The starting design was a helical minibinder of 91 residues, set against the probable ring hydroxylating beta subunit of Bordetella petrii. All structures and outcomes described here are computed predictions, and none was measured experimentally.

Target sequence: MRMNEQLTLRLVVSDFLDRYVSALDQNRLESWADLFAEDALYEIVSKENCDAGLPIPLVRCKGARMVRDRVLSLRHANIYEMPVYRHLLSGLQCEVVDGTGPIDFSASFVVVNTTPVGETSIYLAGCYKARLSRVDDDLRIERMTAIYDTAKVPTLLAFPV

Starting binder sequence: GFLENFSIEEIIEAVKKYLKEHPEKIFNLQSVLQKLGLDPYAQNLVMNAAYDYLEKSISKEEMKEYYKAYKEKGEGDEEEVINFLKEYLKN

Co-folded model of the target and the binder:
Amino acid sequence: MRMNEQLTLRLVVSDFLDRYVSALDQNRLESWADLFAEDALYEIVSKENCDAGLPIPLVRCKGARMVRDRVLSLRHANIYEMPVYRHLLSGLQCEVVDGTGPIDFSASFVVVNTTPVGETSIYLAGCYKARLSRVDDDLRIERMTAIYDTAKVPTLLAFPV
Amino acid sequence: GFLENFSIEEIIEAVKKYLKEHPEKIFNLQSVLQKLGLDPYAQNLVMNAAYDYLEKSISKEEMKEYYKAYKEKGEGDEEEVINFLKEYLKN
């Protein structure tokens, strides 16, 4: 791939990933769910389990319907005041499969949370591994796997990553 | 949903009983909990308890064999888990 094409690809994917995390950070979960293709797979898995060849999911949504159902369930849960989440991204790597196929990407993430009393801490750190479909001028998530670095899951890991 | 009628402790008890004989169903468990109406915060508590139970109950080598069997028999066996939880919790 020529350098200009690779830079354009990186900008397109970076823009998409920015929209993904912005929707989450701004609590626009319905817009976030709309990023998923009809047959998408969304998973959250520990790095320890992935490394062991046992990718047991903490969260597994098969299809955009299940992603939207999870958002609806979150909206109806009895939740006291939510923390503020902030995604920080780095290390984007991306490629187009066979020149015209889907886009594979990976990126590191850190999610910071700030409680209502102003205490800021690291909520979760890990990496995304994802595949995006290309339909006309649009991108949709075919697969999103968030791999978090710790073996233990925070009790409040209900909000999408 | 169905699971809203039960405490987290009751749900964890049912899940552990099922996973004792069907460890591979951990791969379907989260989606079943969601389909049965458990909110994501409660799902997280149940999933953590399920992971902890299996980690203490079987070796990673044994779990790999269960994972291979799960992949070969098909990923769509959620209805068995749903039916068990409904029957066990109703008593």
């Amino acid at each position: 791939m020529r350098m200009n094409e690779q830079l354009t690809l990186r900008l397109v994917v970076s823009d998409f990933l920015d929209r993904y995390v912005s929707a989450l950070d701004q609590n626009r979960l319905e817009s976030w769910a709309d990023l998923f293709a009809e047959d998408a797979l969304y998973e959250i898995v520990s790095k320890e389990n992935c490394d062991a060849g046992l990718p047991i999911p903490l969260v597994r949504c098969k299809g955009a319907r299940m992603v939207r159902d999870r958002v609806l369930s979150l909206r109806h849960a009895n939740i006291y005041e939510m923390p503020v989440y902030r995604h920080l991204l780095s290390g984007l790597q991306c490629e187009v499969v066979d020149g015209t196929g889907p886009i594979d990407f990976s990126a590191s993430f850190v999610v910071v949370n700030t409680t209502p009393v102003g205490e800021t801490s690291i909520y979760l750190a890990g990496c995304y591994k994802a595949r995006l479909s290309r339909v006309d001028d649009d991108l949709r998530i075919e697969r999103m796997t968030a791999i978090y670095d710790t073996a233990k899951v925070p009790t409040l890991l209900a909000f999408p990553v | 949903g169905f699971l809203e009628n039960f405490s987290i402790e009751e749900i964890i008890e049912a899940v552990k009983k099922y996973l004792k004989e069907h460890p591979e169903k951990i791969f379907n468990l989260q989606s079943v909990l969601q389909k049965l109406g458990l909110d994501p915060y409660a799902q997280n508590l149940v999933m953590n308890a399920a992971y902890d139970y299996l980690e203490k109950s079987i070796s990673k080598e044994e779990m790999k064999e269960y994972y291979k069997a799960y992949k070969e028999k098909g990923e769509g066996d959620e209805e068995e888990v749903i039916n068990f939880l409904k029957e066990y919790l109703k008593n």

Binder helix 2 lay along a target loop and strand, with I26 and F27 on target I56 and Q30 on target L58 and V59, while its S31 and Q34 reached target M66. From binder helix 3, P40 and Y41 covered a mostly nonpolar patch around target L74 and A158, and Q43 hydrogen-bonded to target R70. Binder helix 4 placed M63, K64 and Y67 against target L54.

Each step mutated the best binder so far, called the reference, beginning with this design.

## Step 1: S31E and Y41D

With S31E and Y41D, the design ranked lower and was dropped. Binder S31 had rested on target M66, and Y41 on target L74, A77, I79, L156 and A158. The variant could not be placed reliably, so its contacts are unknown. Carboxylates are costly to bury against nonpolar groups, and either mutation could have been responsible.

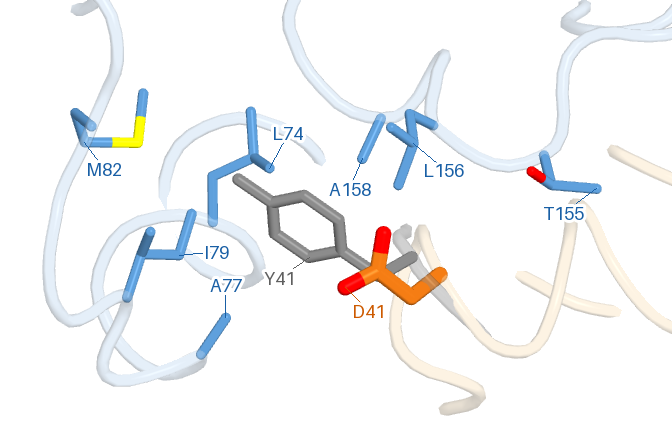
Y41D is shown near target L74, A77, I79 and A158, with the old side chain gray, the new one orange and target residues blue. Throughout, dashed lines are the polar contacts of just the one model drawn; the text follows the consensus of the predictions, so the two can differ.

## Step 2: I26M and N48K

I26M and N48K made the modelled interaction much stronger, and both entered the reference. Binder M26 kept the contact with target I56. Binder N48 had only grazed target V153 and P154, whereas the longer lysine packed against V153. Elsewhere, binder F27 gained target L54 and P55, and N44 gained target L156, while binder Y41, L45 and Y51 gave up contacts. Lysine's reach is a plausible cause, although this step did not separate the mutations.

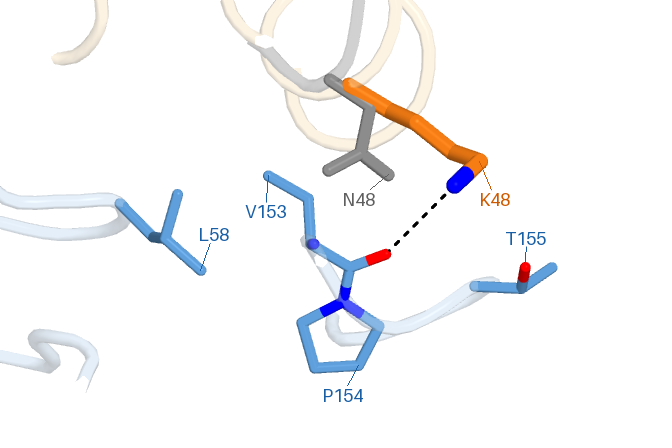
N48K is shown with target L58, V153, P154 and T155.

## Step 3: Q30N

Computed binding went up with Q30N, which was carried forward. Binder Q30 had lain against target L58 and V59 and hydrogen-bonded to the backbone of target R60. Asparagine preserved all of this and added a hydrogen bond to the L58 backbone. Being one methylene shorter probably put its amide in better register with the strand.

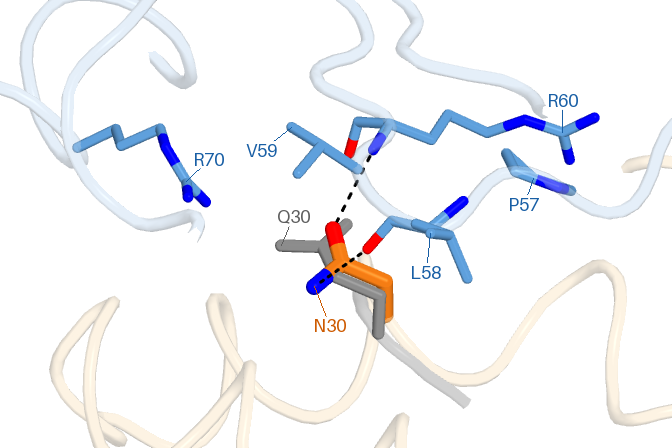
Q30N is shown beside target L58, V59 and R60.

## Step 4: F27Y, N44L, K48M and Y67N

The combination of F27Y, N44L, K48M and Y67N ranked far lower and was discarded. No dependable pose emerged. In the reference, binder N44 hydrogen-bonded to the target backbone at P154 and L156, and binder K48 did so at V153, bonds that leucine and methionine side chains cannot donate. Y67N also removed a ring from target L54 and P55. These losses may have added up, but their shares are unknown.

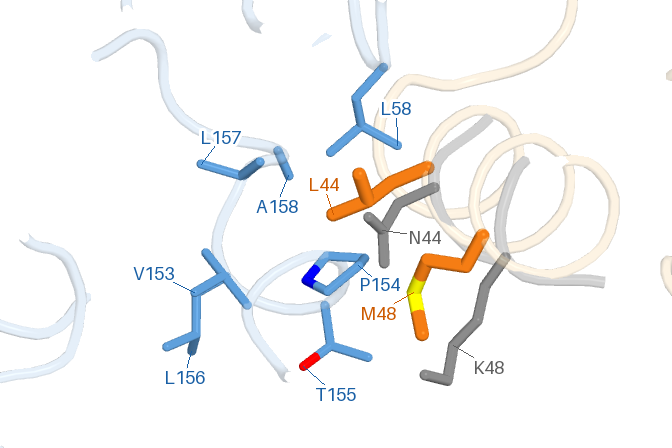
N44L and K48M are shown along target V153 to A158.

## Step 5: K48Q

K48Q alone sent computed binding sharply down, so lysine stayed. It had packed on target V153 and bonded to its backbone, while glutamine only brushed target K152 and V153. Binder N44 also lost its bond to target L156, and F27 its contacts with target L54 and R60. The lysine appeared to steady the interface beyond its own site.

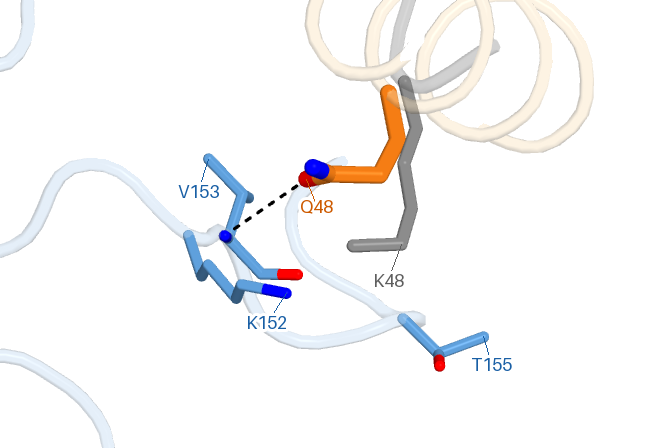
K48Q is shown with target K152, V153 and T155.

## Step 6: F27Y

F27Y left the ranking about level and was not adopted. Phenylalanine had covered target L54, P55 and I56, with a backbone hydrogen bond to target R60. Tyrosine sat on target P55 and P57 instead, and binder E75 gained salt bridges to target R60 and K62. This loop seemed to accept a ring in more than one position.

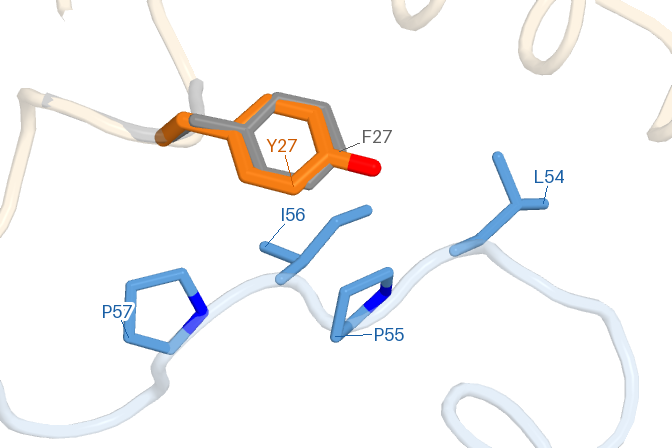
F27Y is shown against target L54, P55, I56 and P57.

## Step 7: Q34K

The Q34K variant underperformed badly in silico, and the reference held. Binder Q34 had fitted against target M66 and R70 and hydrogen-bonded to the M66 backbone. With lysine, the binder's placement became uncertain. A positive charge beside target R70, together with loss of the amide, is a likely explanation.

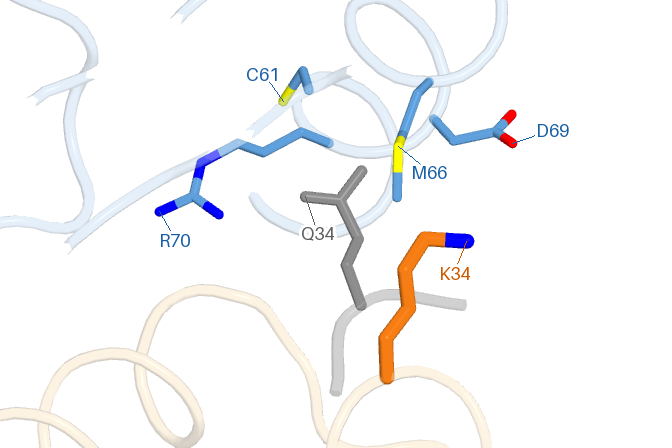
Q34K is shown near target C61, M66, D69 and R70.

## Step 8: F27M and Y41F

Computed binding was essentially unchanged by F27M and Y41F, and neither was kept. Binder M27 lay on target P55, I56 and P57 and retained the backbone bond to target R60. Binder F41 touched target L74, A77, I79 and A158 just as tyrosine had. Unless opposing effects cancelled, position 27 did not need a ring, nor position 41 a hydroxyl.

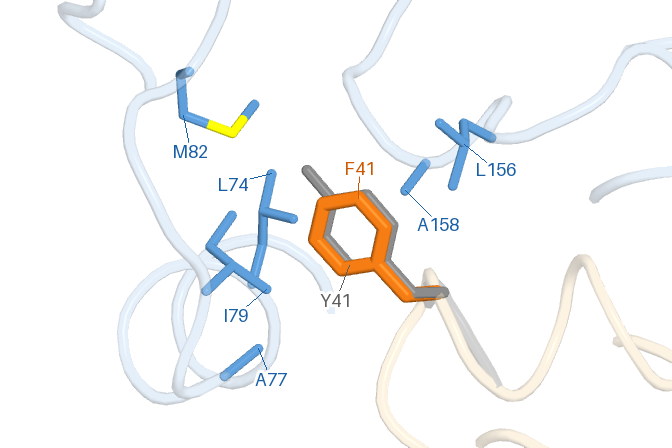
Y41F is shown among target L74, A77, I79 and A158.

## Step 9: M26I and Q34E

The modelled interaction got weaker with M26I and Q34E, so the pair was set aside. Binder I26 met target I56 as methionine had. Binder E34 still touched target M66, but its hydrogen bond moved from the backbone of M66 to that of target R70, and binder M47 came off target L58. The glutamate is the likelier cause, since a carboxylate cannot donate a hydrogen bond as an amide does, but it was not tested alone.

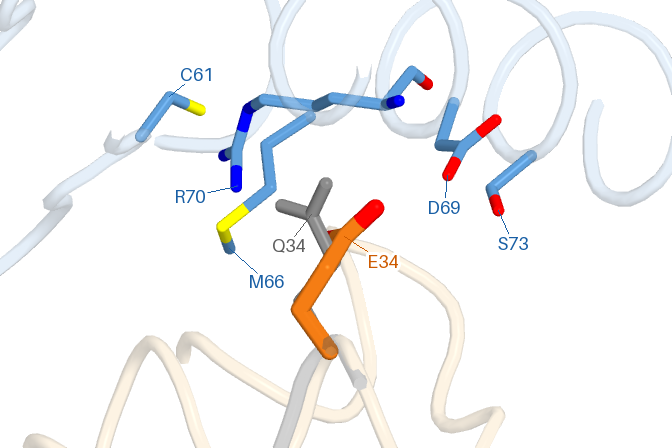
Q34E is shown with target M66, D69, R70 and S73.

## Step 10: F27W and M63Y

F27W with M63Y ranked lower, leaving the reference in place. Binder W27 spread over target L54 to P57 but lost the backbone bond to target R60. Binder Y63 reached target I56 as well as L54, while binder Y67 lost target P55. Two larger rings may have crowded the same loop, though the contacts do not clearly explain the drop.

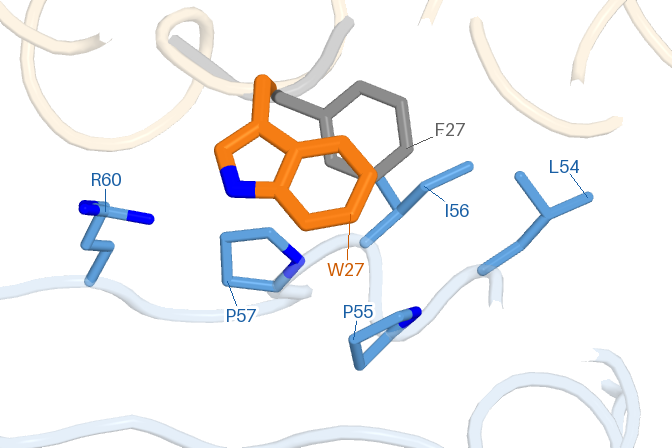
F27W is shown with target L54 to P57 and R60.

## Step 11: F27Y, Q34D, M47W and K90Y

Together, F27Y, Q34D, M47W and K90Y drove computed binding far down, and none was retained. The short binder D34 lost target M66 and R70 and only skimmed target D69 and S73. Binder W47 extended from target L58 to I56, P57 and V153, while binder N30 stopped packing on L58. Binder Y27 stayed on its loop, and position 90 had no stable contact before or after. Losing the amide at 34 and adding bulk at 47 are both plausible causes.

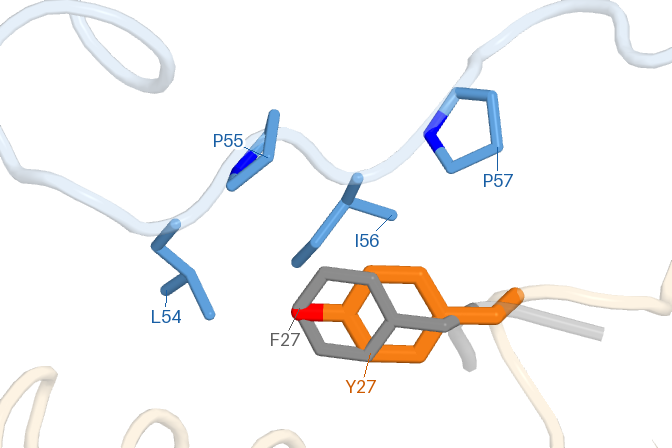
F27Y is shown beside target L54, P55, I56 and P57.

## Step 12: K48V

K48V made the modelled interaction much weaker and was rejected. Valine still packed on target V153 but could not supply lysine's hydrogen bond to that backbone. New contacts from binder S31 and E75 to target R60 did not compensate. As with K48Q, the result suggested that this site needed a donor on a long side chain.

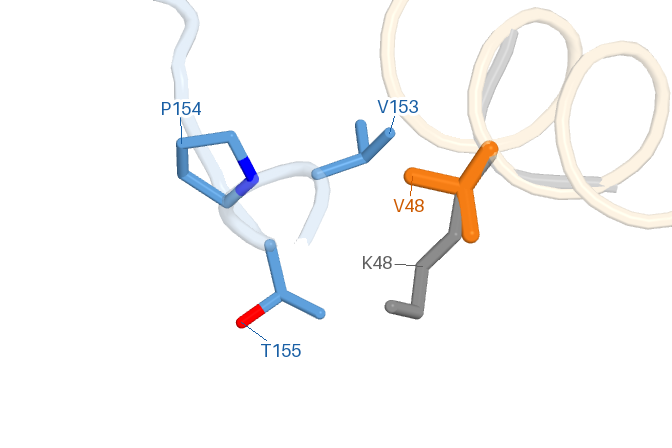
K48V is shown with target V153, P154 and T155.

## Step 13: F27Y and E78R

The variant carrying F27Y and E78R underperformed in silico and went no further. Binder Y27 lay on target P55, I56 and P57. Binder E78 had been in marginal contact with target K62, and the arginine only grazed target M66. Because F27Y alone had been neutral on this reference, the charge reversal near K62 was the probable cause.

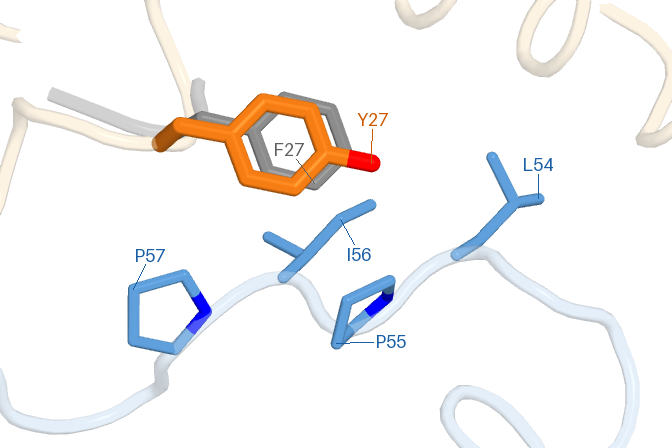
F27Y is shown along target L54 to P57.

## Step 14: G76T

G76T ranked about the same, and glycine remained. Neither residue made a lasting target contact from this binder loop, consistent with a position that contributed little to the interface.

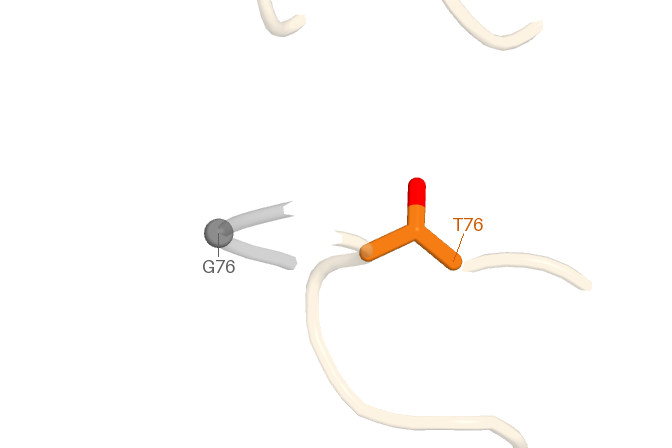
G76T is shown with the old binder laid onto the new pose and no target residue close enough to draw.

## Step 15: M26I, Y51I, E55D and K90E

With M26I, Y51I, E55D and K90E, the design outperformed the reference in silico and replaced it. Binder Y51 had packed only on target V153, whereas I51 touched both V153 and target I56. Binder I26 stayed on I56, and binder K60 gained target L54. Binder positions 55 and 90 had no persistent target contact in either form. A compact hydrophobic bridge between the target loops could explain the gain, but no variant isolated it.

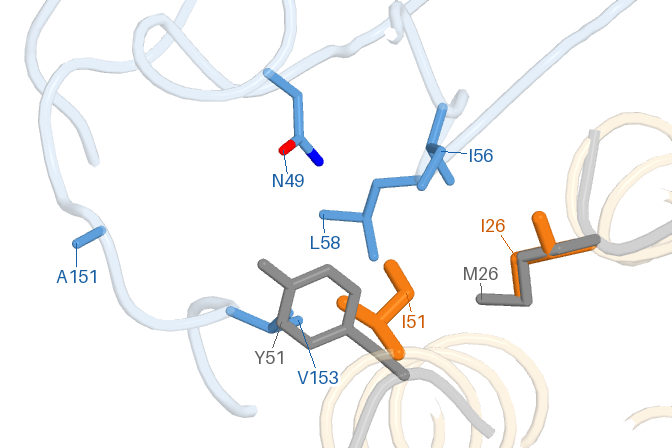
Y51I and M26I are shown with target I56, L58 and V153.

## Step 16: I26Q and I51F

Computed binding fell steeply with I26Q and I51F, so both isoleucines were kept. Each had rested on target I56, with binder I51 also on target V153, and the variant gave no trustworthy pose. A polar amide at 26 may have suited this greasy surface poorly, or the ring at 51 may have fitted less well, though earlier references had accommodated tyrosine there.

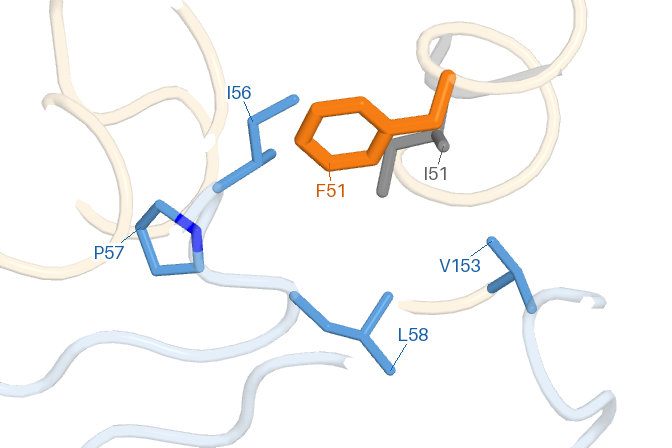
I51F is shown near target I56, P57, L58 and V153, with the variant laid onto the earlier design's pose.

## Step 17: K48I

K48I ranked lower and was not taken up. Lysine had packed on target V153 and T155 and bonded to the V153 backbone, while isoleucine kept only the V153 packing. Binder N44 lost its bond to target L156 and gained one to T155, and binder F27 and N30 shed contacts with the target strand. Hydrophobic contact again seemed an inadequate substitute for the amine.

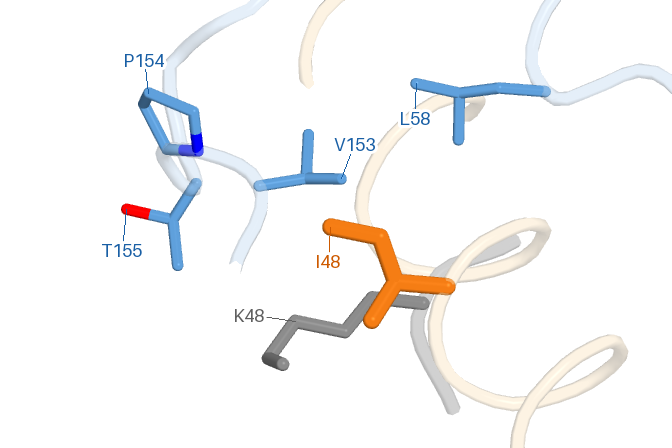
K48I is shown with target L58, V153, P154 and T155.

## Step 18: E4S, N28Y, N30H and K48N

E4S, N28Y, N30H and K48N weakened the modelled interaction, and the reference stood. Binder H30 kept the bond to the target R60 backbone and added one to target R70, but lost the bond to target L58. Binder N48 touched target V153 without bonding to it, and binder S4 and Y28 made no stable contact. The missing bonds at 30 and 48 fit the earlier single mutations, although their effects cannot be separated here.

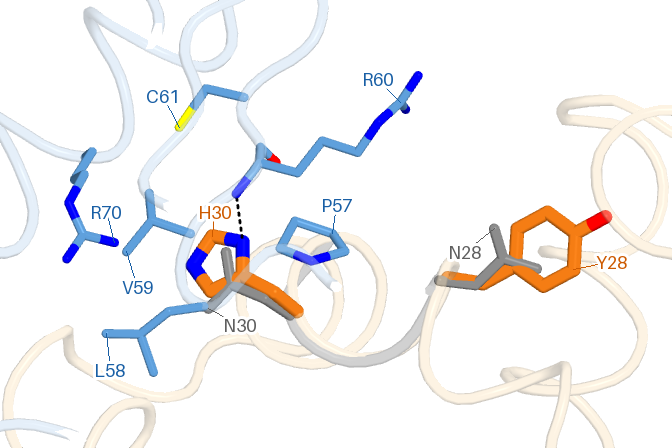
N30H and N28Y are shown with target L58, V59, R60 and R70.

## The resulting design and the target's preferences

The best design overall came from step 15 and ranked far higher than the start. It carried Q30N, N48K, Y51I, E55D and K90E, with position 26 back at isoleucine, and its interface was predicted with confidence.

Final binder sequence: GFLENFSIEEIIEAVKKYLKEHPEKIFNLNSVLQKLGLDPYAQNLVMKAAIDYLDKSISKEEMKEYYKAYKEKGEGDEEEVINFLKEYLEN

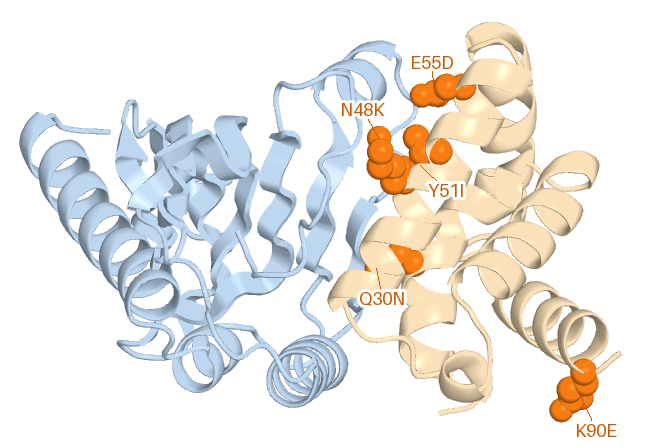
The whole final complex is shown with the target pale blue, the binder pale orange and side chains that differ from the start as orange spheres.

The predictions favor a binder whose side chains hydrogen-bond to the target's backbone. Single mutations gave the clearest support to binder N30 at target L58 and R60, binder Q34 at target M66, and binder K48 at target V153. Binder N44 played a similar role at target P154, L156 and L157, but was never changed alone.

Around these bonds, the predictions favor nonpolar cover: aliphatic side chains at binder 26 and 51 against target I56, a ring at binder 41 over target L74, A77 and I79, and a hydrophobic residue at binder 27, where phenylalanine, tyrosine and apparently methionine were comparable. Binder M47 on target L58, binder M63 and Y67 on target L54, and the acidic binder E75 and E78 beside target K62 rounded out the interface, with less direct evidence.

The predictions argue most firmly against replacing lysine at binder 48 or putting a positive charge at 34. On the weaker evidence of combined mutations, they also disfavor acids at binder 31, 34 and 41, a polar residue at 26, arginine at 78, and bulkier rings at 27, 47 and 63.